The target was an SRPBCC family protein from Oceanobacillus.

Target sequence: MLKADYSVNIDLPQSEVWSYLEDWSHWAKQVPGYQTHKKVSTADSIWELHGKVGTITKDFKLYVRIVEMTSPSTVQFRVRDSENRCLGSGCFKLSGLTSRSSELTCLLELELKGLTGKISAPLIGSLLPALLEKFVQRIIKPLKEADSVALSL

Starting minibinder sequence: SEEEEKKKLTKEAIKLLKKYFKLNSEDDSEDAEYDLELLNYAVMLFAGDPDDLRKFIKTVKKLIKKKQQ

All structures and binding changes described here were predicted by computer, and none was measured in the lab.

## Mutant 1: N40R

N40, in the binder's second helix, rested against the target's I56. Replacing it with arginine left the ranking about where it was. Arginine kept the I56 contact but found no partner for its charge, which may explain why the longer side chain added nothing. Binder M44 also lost contact with target P32, at no evident cost. The starting design remained the parent sequence, the best so far and the basis for the next mutant.

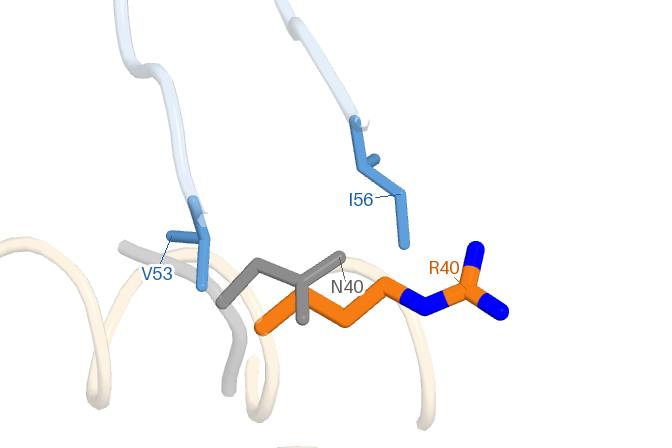
N40R near target V53 and I56, with the old side chain in gray, the new one in orange and target residues in blue. Throughout, dashed lines are the polar contacts of just the one model drawn; the description keeps to bonds found in a majority of the models.

## Mutant 2: D28E

The replacement D28E lengthened an acidic residue in a binder loop that only grazed target L115. This mutant ranked about level with the parent sequence and was not kept. Glutamate made no steady contact with the target, suggesting that this position contributed little to the interface.

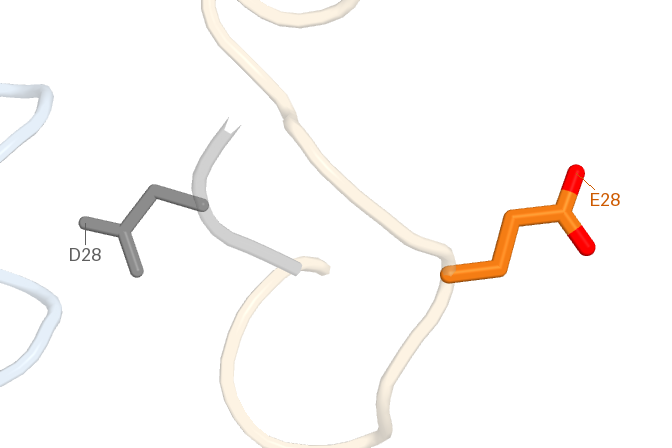
D28E, with the old binder superimposed on the new pose and no target residue near enough to draw.

## Mutant 3: Y34K

In the binder's second helix, Y34 formed a hydrogen bond to target D81 and lay against target E83 and R85. Lysine in its place made no appreciable difference to the ranking, so tyrosine stayed. K34 traded the hydrogen bond for a salt bridge with E83, but also brought its positive charge close to R85. On a patch carrying both charges, the gains and losses may have cancelled.

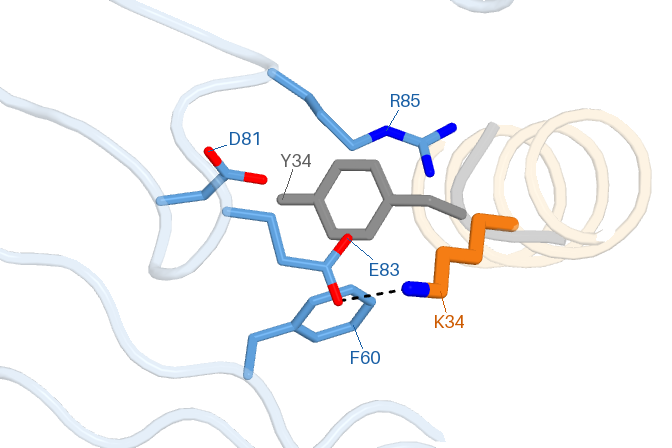
Y34K with target F60, D81, E83 and R85.

## Mutant 4: D35S

Binder D35, which sat against T116 and I119 on a target helix, was changed to serine. The mutant ranked better and became the parent sequence. Serine kept both contacts and added a hydrogen bond to T116, while binder D31 gained a backbone hydrogen bond with the same threonine. A carboxylate is costly to pull out of water without a positive partner, so a neutral residue probably suited this partly nonpolar surface better.

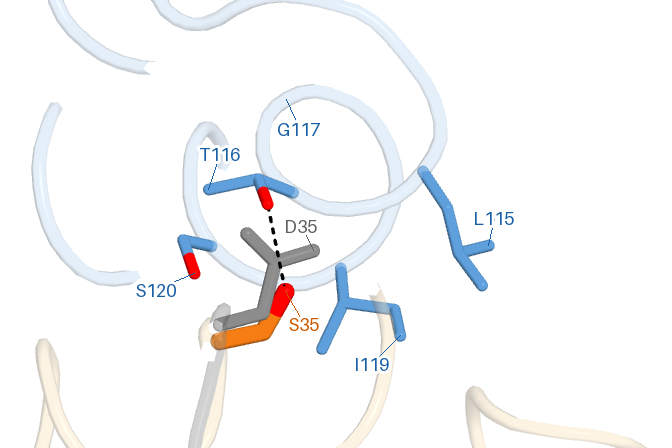
D35S beside target L115, T116, G117, I119 and S120.

## Mutant 5: D27M

D27M put a flexible hydrophobic side chain in the binder loop, where aspartate had only brushed target L115. It ranked worse, and the replacement was dropped. Methionine did reach target L115 and I119, but three contacts along the second helix disappeared: binder Y34 with target F60, binder S35 with target I119, and binder L39 with target S120. The loop's gain seemed to come at the helix's expense.

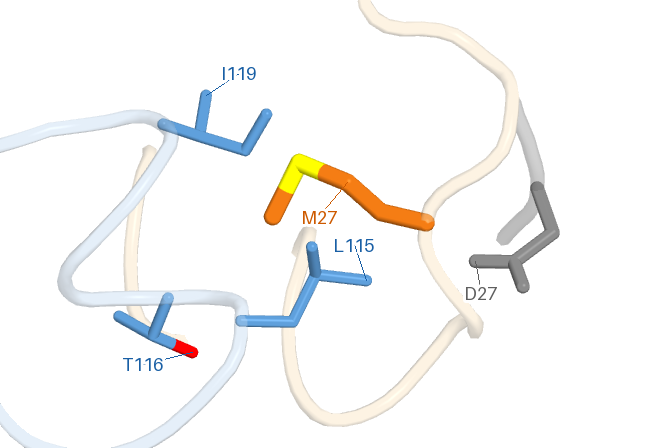
D27M near target L115, T116 and I119, with the old binder superimposed on the new pose.

## Mutant 6: L38F

From the middle of the binder's second helix, L38 made only glancing contact with target F60, C86, L112, T116 and S120. With phenylalanine here, the design ranked much as before, and leucine was retained. The ring settled against target C86, L112, S120 and I124, but binder Y34 lost target F60 and binder Y41 lost target P32. Filling this space more fully may have been offset by looser packing on either side.

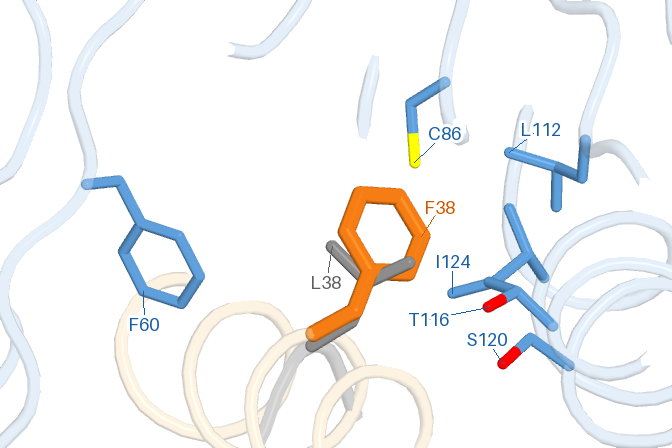
L38F among target F60, C86, L112, T116, S120 and I124.

## Mutant 7: Y34F

Y34F removed only the hydroxyl from binder Y34, which in the parent sequence hydrogen-bonded to target D81 and touched target K58, F60, E83, R85 and T116. The result ranked far better, and Y34F joined D35S in the parent sequence.

Phenylalanine lay against target F60, D81, R85 and T116. Elsewhere, binder E30 gained a salt bridge with target R85, and binder I14 and S25 reached target I56 and I119, respectively, although binder S35 lost its hydrogen bond. Burying the hydroxyl may have cost more than its bond to D81 repaid. Lysine had also lacked the hydroxyl without helping, which suggested that the nonpolar ring mattered too.

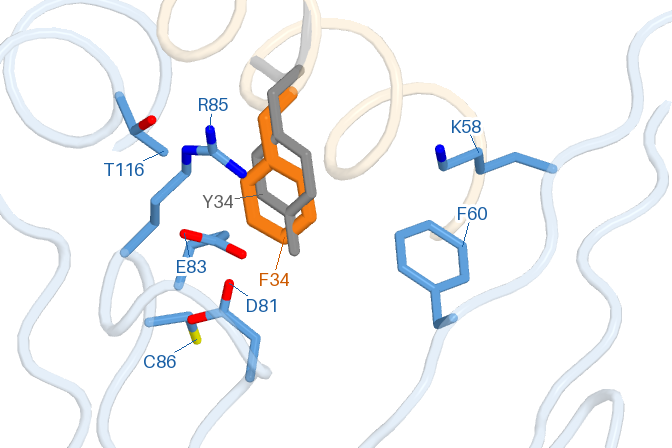
Y34F surrounded by target K58, F60, D81, E83, R85, C86 and T116.

## Mutant 8: Y41L

Another tyrosine of the binder's second helix, Y41, lay against target P32 and F60 and hydrogen-bonded to the P32 backbone. Exchanging it for leucine gave a design that ranked far worse and was discarded. The mutant could not be placed on the target with confidence, so its contacts were unknown. Leucine is shorter and its side chain cannot form a hydrogen bond, but this replacement could not separate the value of the ring from that of the hydroxyl.

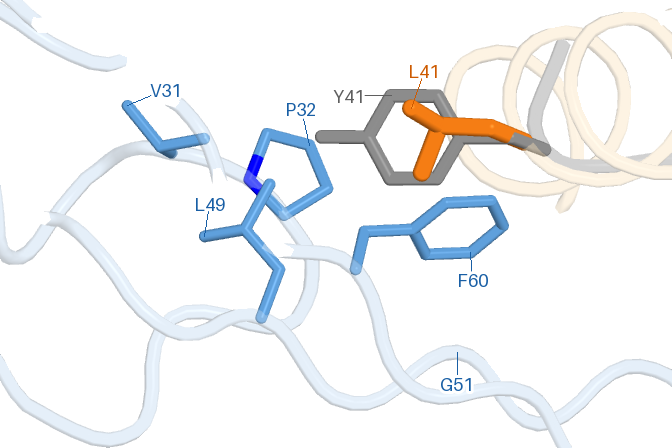
Y41L with target V31, P32, L49, G51 and F60.

## Mutant 9: E37R

E37R reversed the charge of a second-helix residue that touched target K58 and F60 and formed a salt bridge with K58. The mutant ranked worse, so glutamate stayed. Arginine bridged to target E83 instead and hydrogen-bonded to the backbone of target D59. However, binder E33 now sat close to the like-charged E83, and binder S35 lost target T116. The new polar contacts apparently did not make up for these changes and the lost K58 pairing.

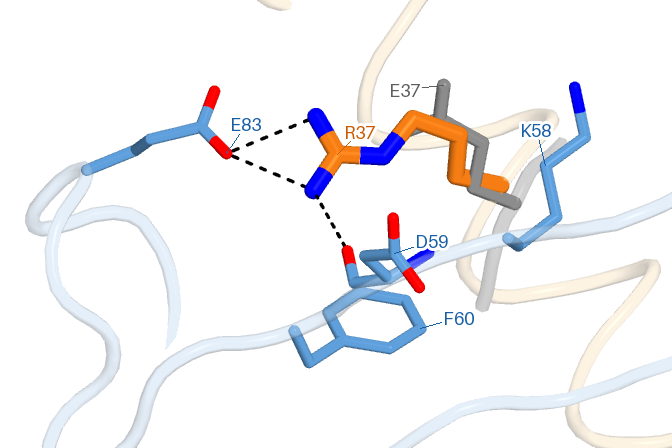
E37R beside target K58, D59, F60 and E83.

## Mutant 10: S35F

Binder S35, in contact with target T116 and I119, was replaced by the much larger phenylalanine. The ranking hardly moved, and serine was kept. The ring touched target R85, L112, T116, G117 and S120, while binder D31 lost its backbone hydrogen bond with T116. Since small and large neutral residues fared alike, the earlier gain at this position probably owed more to removing the charge than to serine's size or hydroxyl.

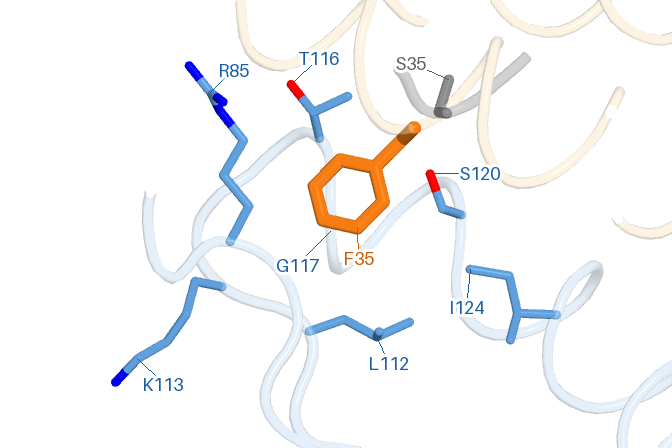
S35F among target R85, L112, K113, T116, G117, S120 and I124.

## Mutant 11: M44I

Late in the binder's second helix, M44 lay across target P32 and the strand residues G51 and K52. The isoleucine mutant ranked far worse and was set aside. I44 touched target G51, K52 and V53 but not P32, and binder Y20 and S25 both lost their packing against target I119. Isoleucine is shorter and branches near the backbone, so it may have fitted this surface less well and shifted the binder.

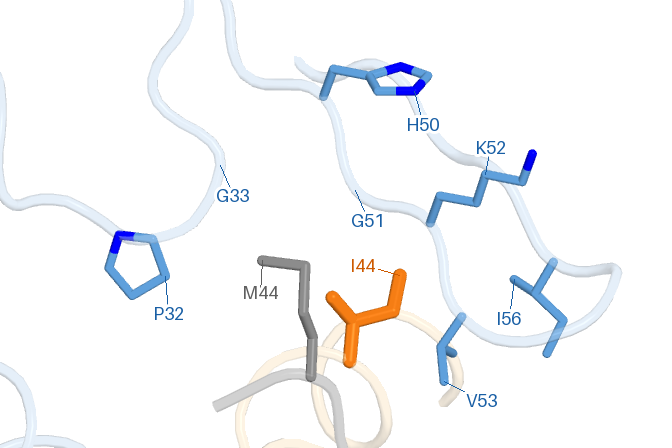
M44I near target P32, G51, K52 and V53.

## Mutant 12: M44D

The same methionine, with its contacts to target P32, G51 and K52, was next changed to aspartate. This too ranked far worse than the parent sequence, which kept M44. The short, charged side chain touched only target V53. Together, the two mutants pointed to a need for a long, flexible, nonpolar residue. Losing P32 was probably not the whole reason, since N40R had lost that contact without penalty.

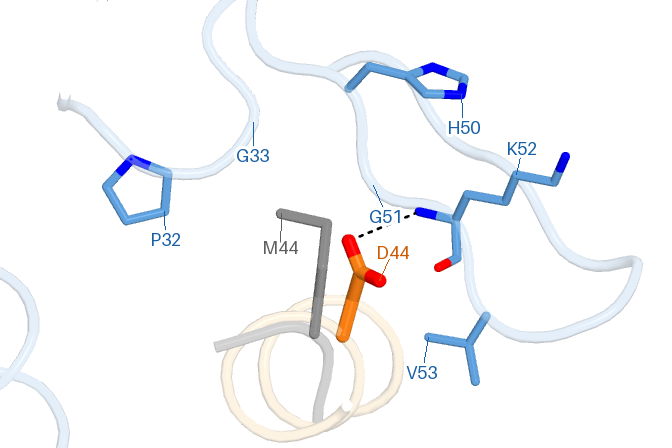
M44D with target P32, G33, H50, G51, K52 and V53.

## Mutant 13: L39F

L39F enlarged a leucine of the binder's second helix that nestled against target S120, L123 and I124. Phenylalanine ranked far worse and was not carried forward. The ring retained S120 and L123 but lost I124, and binder A32, S35 and M44 each lost a target contact. A rigid ring may have been too bulky where the two helices met, disturbing the fit in both directions.

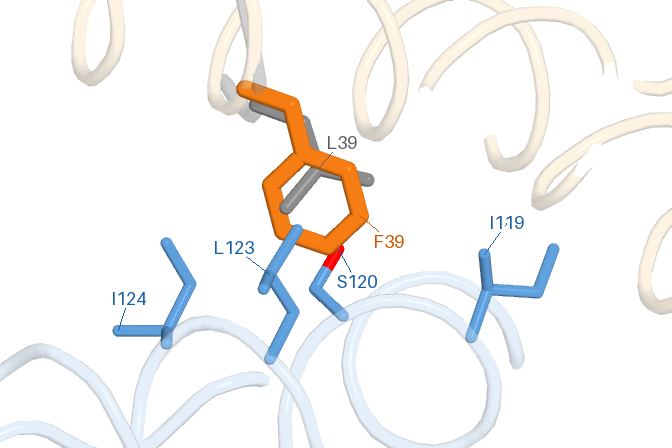
L39F against target I119, S120, L123 and I124.

## Mutant 14: S25Y

In the binder loop, S25 touched target I119. Putting tyrosine there made the design rank far worse, so serine remained. Y25 contacted target L115 and I119 and hydrogen-bonded to the L115 backbone. Meanwhile binder F21, A32 and S35 lost their respective contacts with target I119, L115 and T116. As with D27M, a larger loop residue seemed to gain its own contacts by displacing those of its neighbors.

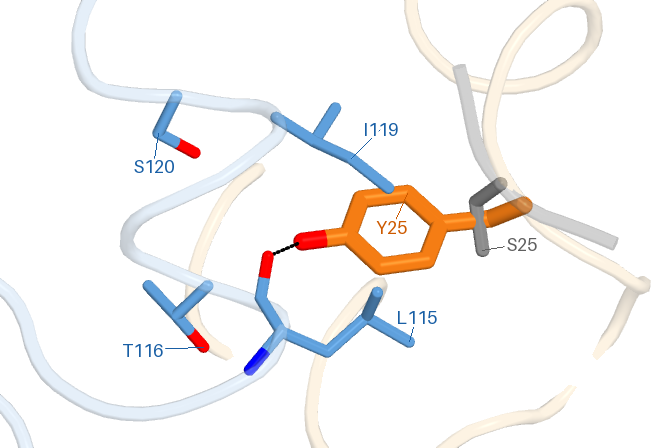
S25Y beside target L115, T116, I119 and S120.

## Mutant 15: D52Q

D52Q neutralized a residue in the binder's third helix that formed a salt bridge with target K134. The design ranked far worse, and aspartate was retained. Glutamine no longer engaged K134 and only skimmed target A130. The charge pair had probably helped hold the binder in position, since distant contacts, such as binder A32 with target L115, also vanished.

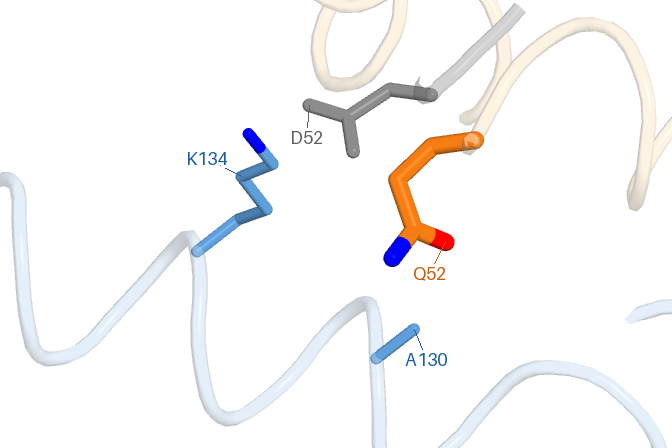
D52Q with target A130 and K134.

## Mutant 16: F46K

Binder F46, toward the end of the second helix, covered target L127, A130, L131 and K134. Its replacement by lysine ranked far worse and was rejected. The prediction gave no reliable placement from which to read new contacts. A plausible explanation was that lysine removed a broad hydrophobic contact while bringing a positive charge to a mostly nonpolar patch beside K134.

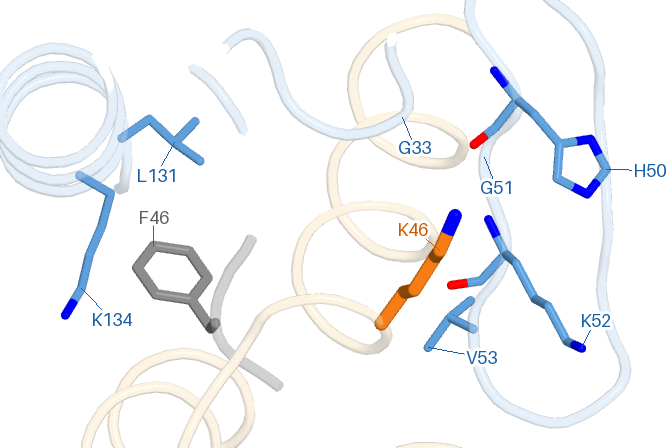
F46K superimposed on the earlier design's pose, with target G33, H50, G51, K52, V53, L131 and K134.

## Mutant 17: V43L

V43L added one carbon to a residue of the binder's second helix that touched target V53. This mutant ranked better and became the new parent sequence. Leucine still contacted only V53, but binder Y41 now reached target L49, and binder A42 reached target L131. Leucine's longer reach, or its greater preference for helices, may have helped this stretch settle against the target.

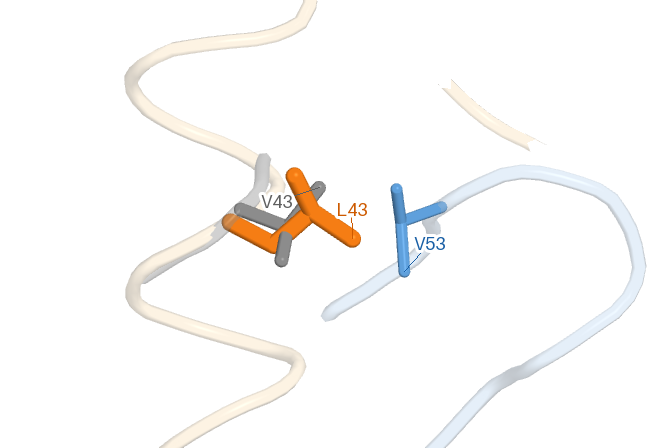
V43L next to target V53.

## Mutant 18: L45P

Binder L45 lay against target P32 and L131 and was replaced by proline. The ranking was essentially unchanged, and the parent sequence kept leucine. Proline preserved both contacts, with some reshuffling elsewhere along the second helix. It usually disrupts helices, and may have been tolerated here because it fell near the end of one.

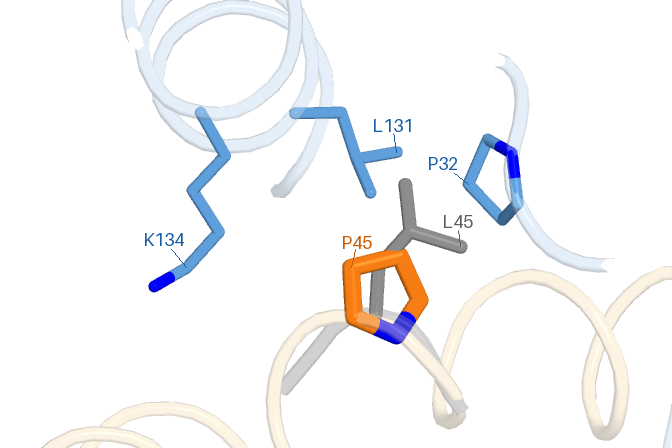
L45P with target P32, L131 and K134.

## The resulting design

The best design carried D35S, Y34F and V43L. It ranked far better than the starting sequence, and its interface was predicted with confidence.

Final sequence: SEEEEKKKLTKEAIKLLKKYFKLNSEDDSEDAEFSLELLNYALMLFAGDPDDLRKFIKTVKKLIKKKQQ

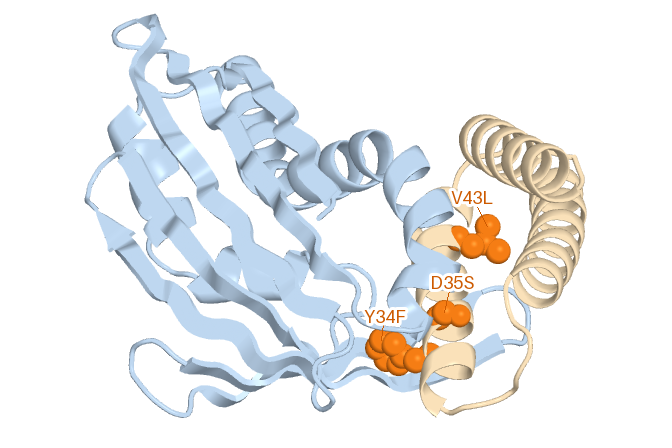
The whole final complex, with the target in pale blue, the binder in pale orange and the side chains that differ from the start as orange spheres.

## What the target wanted from a binder

The predictions favored a largely hydrophobic face on the binder's second helix. They preferred phenylalanine at 34 against target F60 and R85, and a neutral residue, small or large, at 35 beside target T116. Further along, they favored leucine at 39 against target L123 and I124, tyrosine at 41 reaching the target's P32 backbone, leucine at 43 on target V53, flexible methionine at 44 across target G51 and K52, and phenylalanine at 46 on target L127 and L131. Around this face, acidic residues at binder positions 37 and 52 were favored as partners for target K58 and K134.

Binder positions 28, 38, 40 and 45 each tolerated the one replacement tried. The predictions argued against larger side chains at loop positions 25 and 27, a ring at 39, shorter residues at 41 and 44, a positive charge at 46, and giving up the negative charge at 37 or 52.